Student: The target is a DUF1330 domain-containing protein from Pseudomonadota: MTAFFVSRIKVKDPAKMQDYAAATGPTIAGHKGALVLRGRAVQTLIGEDAGLHMTSVVQFPDIEALTAWFNSPEYQQHAGLRDEAGDMQFVVYQDPSA

The starting nanobody is: QVQLVETGGGLVQPGGSLRLSCTASGYTLSSHFNNWVRQAPGKGLEWLSGINPRSGRTYYVDSVKGRFTISRDNAKNTLYLQMNSLQPDDTAVYFCARAYFDLEKFELTIYWGQGTQVTVSS

Computed backbone of the complex, before any changes:
């Protein structure tokens, strides 16, 4: 059953964010992942404003593929760059019928 | 339009070497993350190596570390993959991929080559 993660990102270093996204995008495709939605924060309708800048939704064929991608050496070797680029939260969701 | 052309593939015996090239045309690039990816028969895509445009830092999947070397020549707009100690399980179509993320436009662009065949056979 399909799985996806939703990112919530506060950018710390714009140049490193560009490098991080460019570095990790191809690793997503290598694990059959696909960016399905992306957005820039515009406003908060309900709740406290967390000061977030960006979101992305990345879909995988199943949770095993998503987990394999996240734990992969080709992704994880960019973890230092990720942490320098921004404060990020990735939350994994799965189709409830799974 | 951006076009990527891979060359340098071919048939090689186990233990041999090949150097792949990927030349880009039809564009002006300033900050592309350059990658090599391969697809073996009956398998999915496998990311192999990348080079960061700003830092020049190189990255490798464990299976090719020490055998493959990524490099670039910015003046020629060309990416290279030196492949040494090739083994039969390195047989695949090899692709270059150039990725750029524009933070202002919130857009990731990936350009792919058409691929070059590498066959390692005794």
């Amino acid at each position: 059953m399909t799985a996806f993660f939703v990112s919530r990102i506060k950018v710390k270093d714009p140049a490193k964010m560009q490098d991080y996204a460019a570095a990790t995008g191809p690793t997503i495709a290598g694990h059959k992942g696909a960016l399905v939605l992306r957005g820039r924060a515009v406003q908060t309708l309900i709740g406290e404003d967390a000061g977030l800048h960006m979101t992305s939704v990345v879909q995988f064929p199943d949770i095993e593929a998503l987990t394999a991608w996240f734990n992969s050496p080709e992704y994880q070797q960019h973890a230092g760059l990720r942490d320098e680029a921004g404060d990020m939260q990735f939350v994994v969701y799965q189709d409830p019928s799974a | 339009q951006v076009q990527l052309v891979e060359t340098g593939g071919g048939l090689v015996q186990p233990g041999g070497s090949l150097r792949l090239s990927c030349t880009a045309s039809g564009y002006t690039l300033s900050s592309h993350f350059n990658n090599w990816v391969r697809q073996a028969p009956g398998k999915g895509l496998e990311w192999l190596s990348g080079i960061n445009p700003r830092s020049g830092r190189t990255y490798y999947v464990d299976s090719v570390k020490g055998r493959f070397t990524i490099s670039r020549d910015n003046a020629k707009n060309t990416l290279y993959l030196q492949m040494n100690s090739l083994q039969p399980d390195d047989t695949a179509v090899y692709f270059c991929a150039r990725a750029y993320f524009d933070l202002e436009k919130f857009e990731l662009t990936i350009y792919w080559g058409q691929g070059t065949q590498v066959t390692v056979s005794s």

All structures and binding effects here are computed predictions, not experimental findings.

Tighter or looser binding after R54Y and F106D in the binder?

Tutor: Far looser, by prediction. R54 forms a salt bridge with target D19, and F106 rests against target R38, G39, M54 and T55. The mutant cannot be placed reliably, so the cost of losing the charge pair or the ring is an inference. The starting sequence remains the working design.

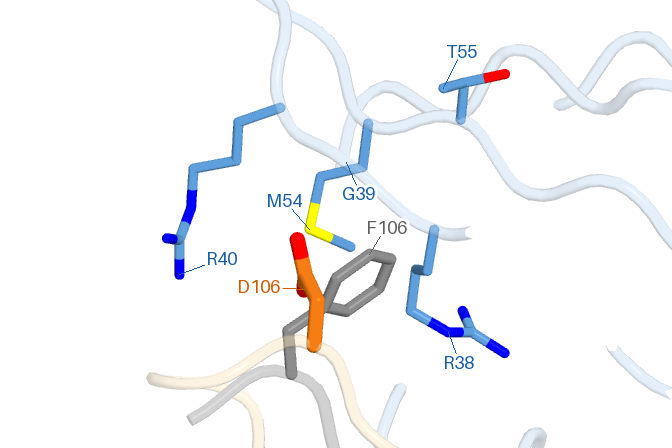
F106D near target R38, M54 and T55, with the old side chain gray, the new one orange and target residues blue. The close-ups each come from a single predicted structure, whose polar contacts are dashed; the text counts only contacts that most of the models share.

Student: Should I expect N52K, R54V and F106N to leave binding intact, or change it?

Tutor: Expect a large change for the worse. N52 only grazes target D19 and L81, but the R54 charge and F106 ring disappear again. With no dependable bound structure, their effects can't be separated.

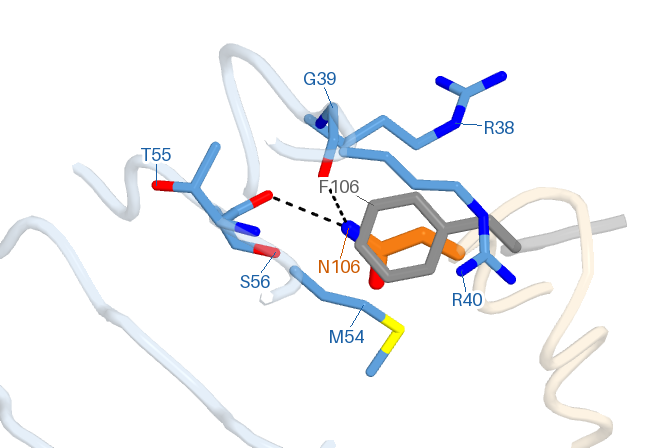
F106N beside target R38, M54, T55 and S56.

Student: Do Y59D and F101R make this a better binder?

Tutor: No, a far worse one is predicted. Y59 lies against target Q77 and H78, and F101 against target Q18, A21 and M54. Charged groups probably substitute poorly for these rings, though no trustworthy arrangement emerges to show how.

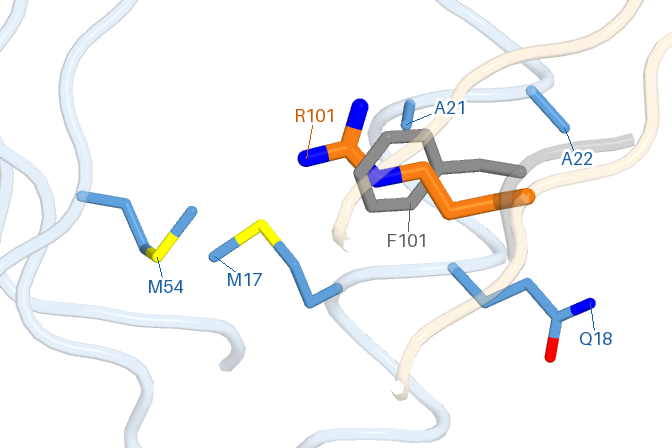
F101R near target Q18, A21 and M54.

Student: Tighter or looser after S31T and L103V?

Tutor: Tighter, in the model. T31 just brushes target Q18. The shorter V103 keeps target P14 and Q18 but gives up M54 and a backbone hydrogen bond to Q18. Meanwhile, binder F101 gains target M17 and binder I110 gains target G25, although E104 loses its bond to target R40. The CDR3 loop may settle better, but neither mutation is isolated. This becomes the working design.

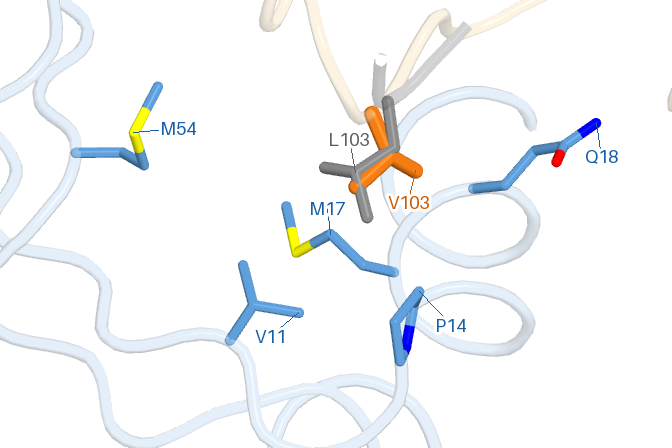
L103V among target P14, M17, Q18 and M54.

Student: Will R54K and Y59F leave binding intact, or change it?

Tutor: Change it, with a large predicted loss. Lysine keeps the charge that pairs with target D19, and phenylalanine keeps the ring that meets target Q77 and H78, yet the mutant finds no convincing placement. Arginine's shape or tyrosine's hydroxyl may matter.

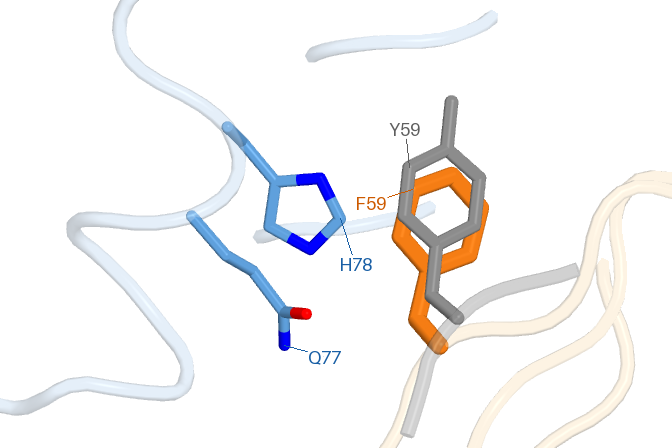
Y59F beside target Q77 and H78.

Student: Do Y59W, Y100F and F106D improve the binder?

Tutor: No, it is predicted to be far worse, and its position on the target is uncertain. Y100 hardly meets the target, whereas F106 sits against target I9, M17 and M54. Aspartate should suit that greasy patch badly, though the larger ring at 59 could also contribute.

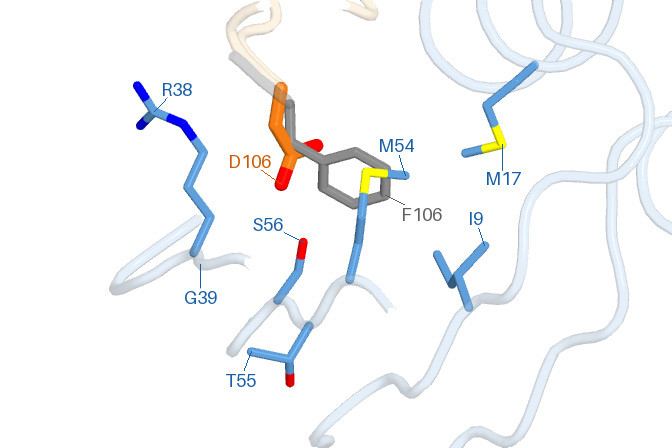
F106D near target I9, M17, R38 and M54.

Student: Tighter or looser after F101M and K105D?

Tutor: Much looser, as modelled. D105 keeps the backbone hydrogen bond to target R38 but brings a negative charge. M101 retains target M17 and A21 while losing Q18, and binder L108 and I110 both leave target G25. A flexible methionine may brace the loop less well than a ring.

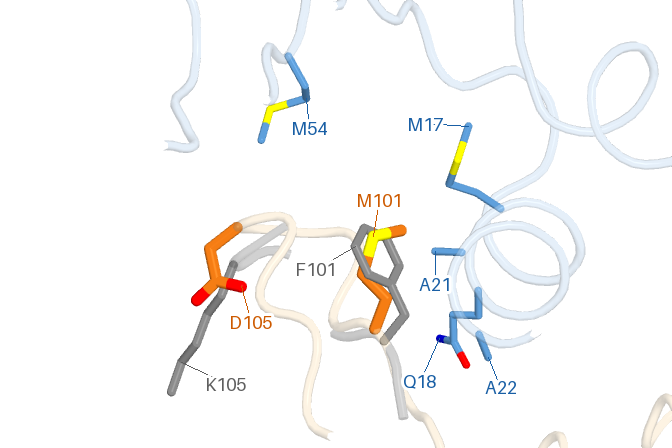
F101M and K105D, with target M17, Q18 and A21.

Student: Should I expect F33Q and V103L to change binding?

Tutor: Yes, expect it to worsen. Q33 still meets target A22 and A23, and L103 recovers its earlier contacts. However, hydrogen bonds from binder N52 to target D19 and binder K105 to target R38 vanish, and F106 leaves target M17. Those indirect losses may outweigh the gains.

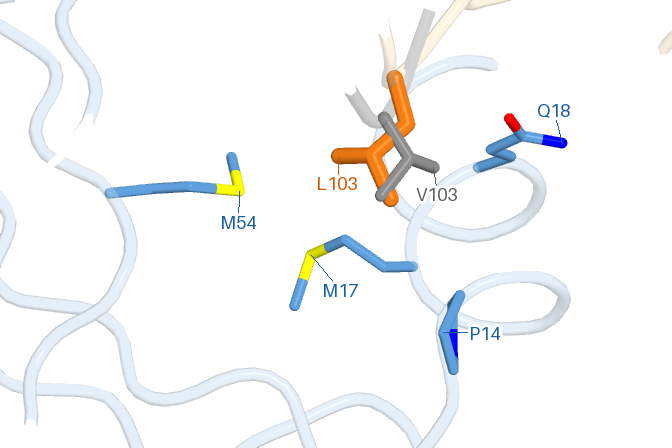
V103L among target P14, M17, Q18 and M54.

Student: Do N52R and F101V make a better binder?

Tutor: No, a far worse one by prediction, with no reliable complex. N52 hydrogen-bonds to target D19, and F101 covers target M17, Q18 and A21. Valine may be too short for that job, and arginine may be too bulky at 52 despite its complementary charge.

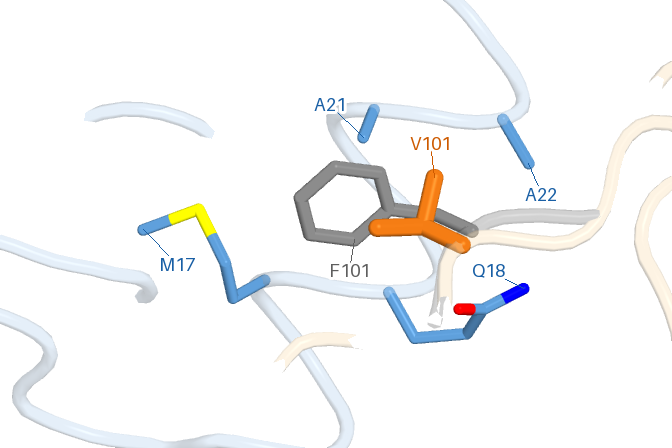
F101V facing target M17, Q18 and A21.

Student: Tighter or looser after F33L and F101L?

Tutor: The prediction is far looser. Both leucines keep the rings' target partners, and L101 even adds a backbone hydrogen bond to target Q18, so local contacts don't explain it. Losses along the loop might: V103 leaves target Q18, L108 leaves target G25, and F106 loses its bond to target R38.

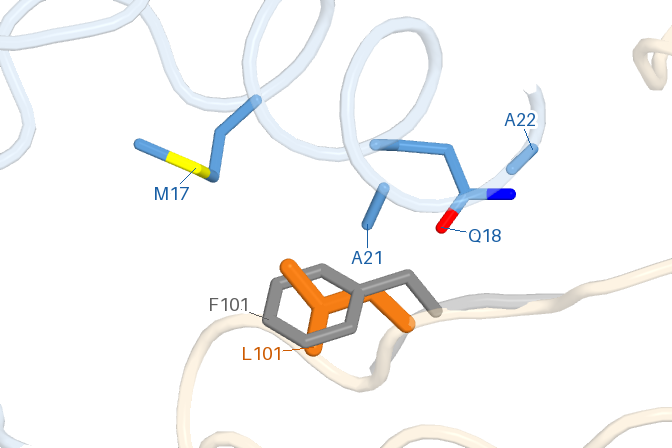
F101L beside target M17, Q18 and A21.

Student: Will N34D and F106W leave binding intact, or change it?

Tutor: Change it for the better, the model says. Position 34 has no lasting target contact either way. W106 keeps target I9, M17 and M54, adds packing against V11 and R38, and hydrogen-bonds to target S56 and the T55 backbone. Tryptophan offers a broader ring and an NH donor, plausibly suiting a hydrophobic patch with a polar edge, though D34 could help indirectly. Both mutations enter the working design.

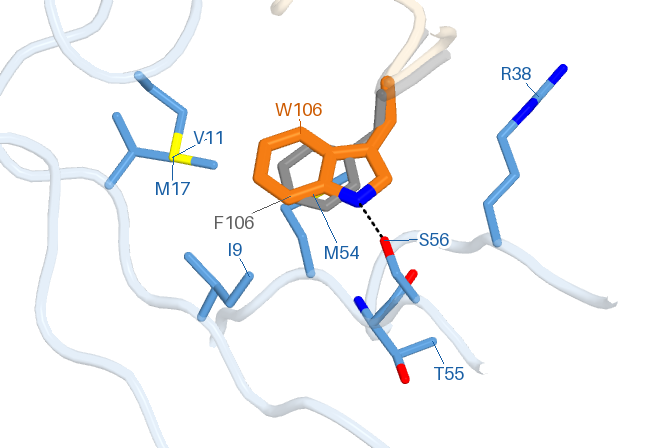
F106W among target I9, V11, M17, M54, T55 and S56.

Student: Do F33W and V103L make this a better binder?

Tutor: No, a worse one is predicted. W33 adds packing and a hydrogen bond to the backbone at target D19, and L103 reaches target Q18. But binder R54 loses its packing against D19, and F101 leaves target M17. The larger side chains may displace useful neighbours.

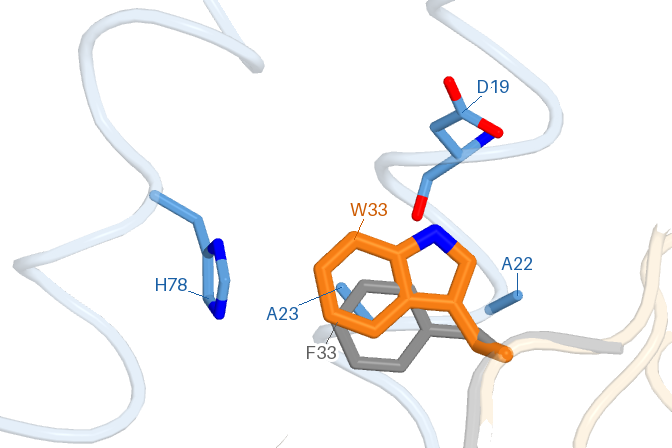
F33W near target D19, A22, A23 and H78.

Student: Tighter or looser after R54K and Y59H?

Tutor: Looser, by prediction. K54 preserves the salt bridge to target D19 but loses A15. H59 hydrogen-bonds to target Q77 but loses H78. Polar pairing apparently doesn't make up for covering less surface.

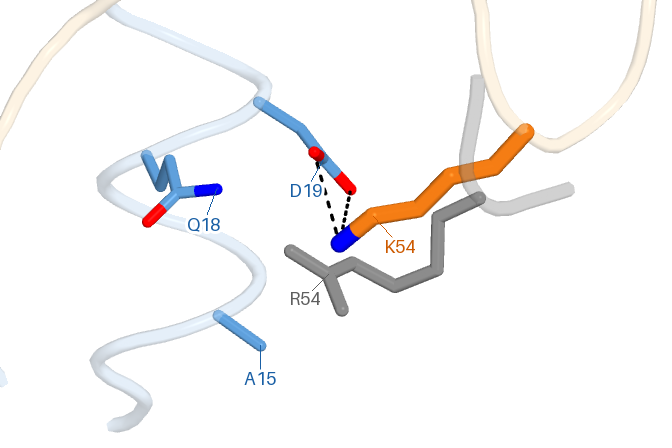
R54K beside target A15, Q18 and D19.

Student: Should I expect H32N, F33A and P53V to leave binding intact, or change it?

Tutor: Expect a change for the better. N32 settles against target Q18 and A22, where histidine had no stable contact. A33 keeps target A22 and A23 while releasing H78, and position 53 still has no steady partner. Removing the ring may let CDR1 approach more closely, but the credit belongs to the set. All three join the working design.

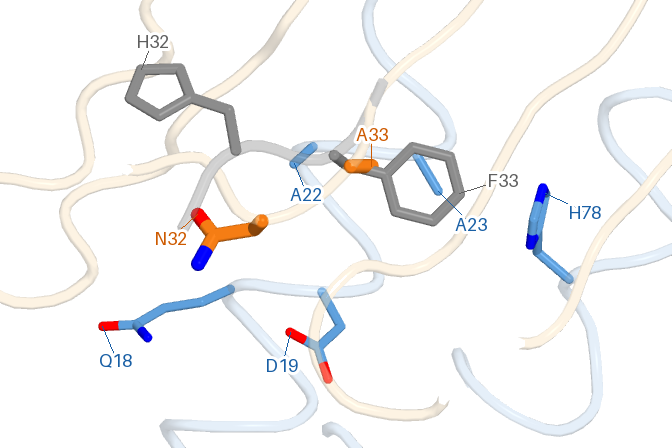
F33A and H32N near target Q18, A22, A23 and H78.

Student: Do Y100R and F101I improve the binder?

Tutor: No, predicted binding is far worse. Position 100 has little target contact before or after. I101 loses target M17, and binder V103 loses target P14 and M17. Branched isoleucine may seat the loop poorly against this helix.

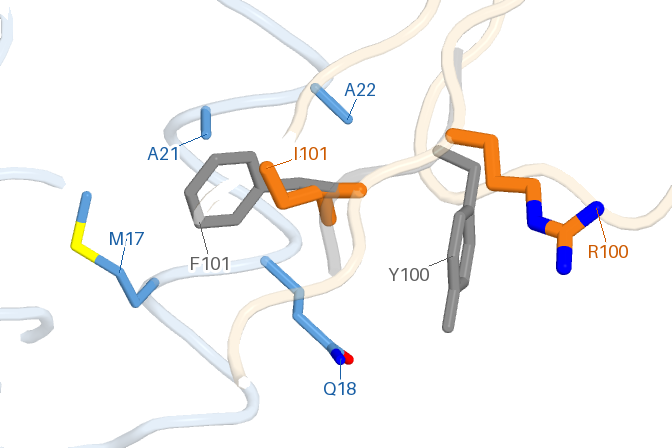
F101I and Y100R with target M17, Q18, A21 and A22.

Student: Tighter or looser after L29V and N52I?

Tutor: Neither, really, in the model. Position 29 stays off the interface. I52 keeps target D19 and adds A23, and R54 gains a hydrogen bond to the target A15 backbone, while V103 loses target P14. These shifts may cancel, and the working design stays as it is.

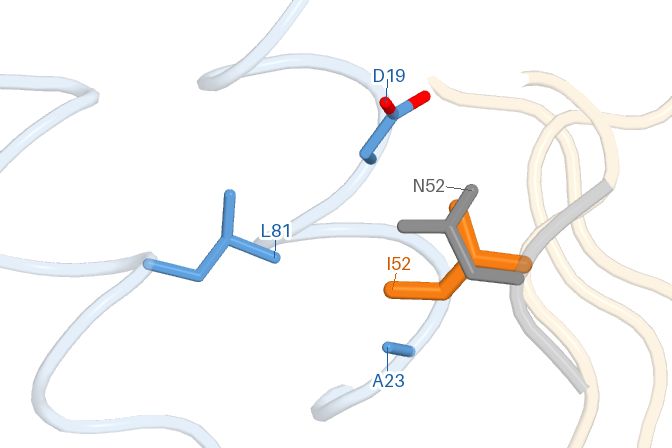
N52I near target D19, A23 and L81.

Student: Will Y59R, A97K and F101M leave binding intact, or change it?

Tutor: Change it, with a steep predicted decline. K97 gains a salt bridge to target E74, but R59 loses target H78, and M101 trades target M17, Q18 and A21 for A22. Binder N35 and W47 also leave target P26 and T27, respectively. The new charge pair seems unable to repay so much lost packing.

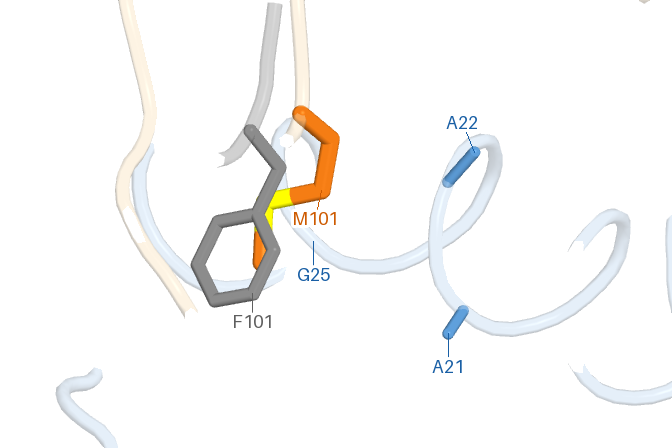
F101M near target A21, A22 and G25, with the old binder overlaid on the new pose.

Student: Do S30N and Y100R make a better binder?

Tutor: No, it's predicted to be about the same. N30 has no steady partner, and R100, like tyrosine, only skims target A22. New backbone hydrogen bonds to target Q18 and R38 bring no evident benefit, and neither mutation is kept. Tolerance of Y100R here suggests that F101I drives the loss when those two are paired.

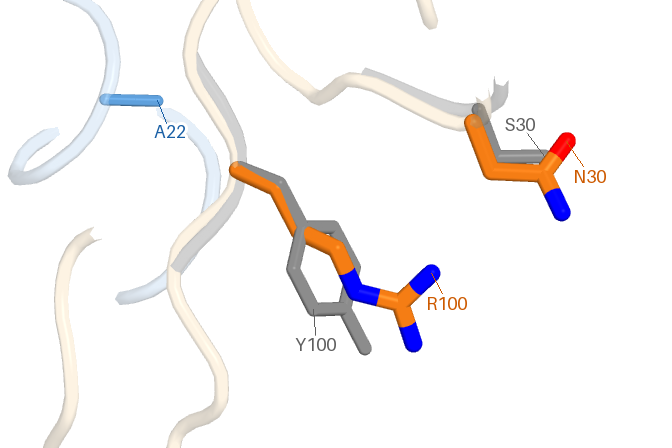
Y100R and S30N with target A22.

Student: Tighter or looser after Y59H, A99F and E107W?

Tutor: Far looser, as computed. H59 again loses target H78. F99 reaches target P26, while binder N35 loses it, suggesting crowding. W107 lies against target L35 and R38 but sacrifices glutamate's salt bridge to R38. Any of these could contribute.

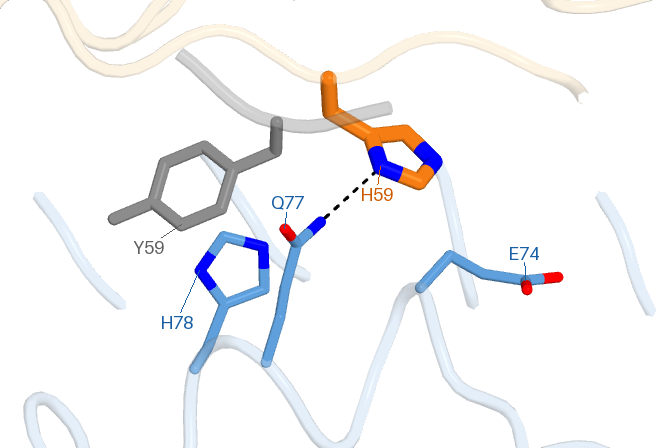
Y59H beside target E74, Q77 and H78.

Student: Which design is best overall?

Tutor: The working design carrying S31T, H32N, F33A, N34D, P53V, L103V and F106W. It is predicted to bind far better than the start, with a confidently modelled interface: QVQLVETGGGLVQPGGSLRLSCTASGYTLSTNADNWVRQAPGKGLEWLSGINVRSGRTYYVDSVKGRFTISRDNAKNTLYLQMNSLQPDDTAVYFCARAYFDVEKWELTIYWGQGTQVTVSS

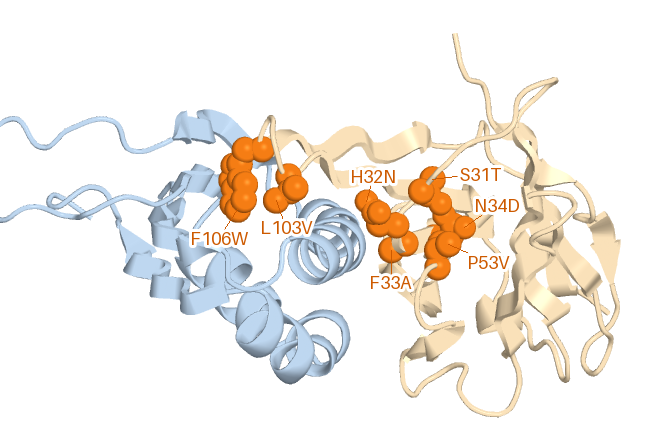
The final complex, with the target pale blue, the binder pale orange and side chains that differ from the start as orange spheres.

Student: What does this target want from a binder?

Tutor: The predictions favor a hydrophobic CDR3 of particular shape: tryptophan at 106 against target I9, V11, M17 and M54, phenylalanine at 101 across target M17, Q18 and A21, and compact valine at 103 beside target P14. Around these, they favor binder R54 paired with target D19, binder E107 paired with target R38, and binder Y59 against target Q77 and H78. In CDR1, asparagine at 32 and small alanine at 33 fit around target A22.

They argue against small polar residues at 106, bulkier ones at 33 or 103, and replacing R54, Y59 or F101, even conservatively. Positions 29, 30 and 100 look more forgiving. Because every mutant combines mutations, each single-position preference remains an inference.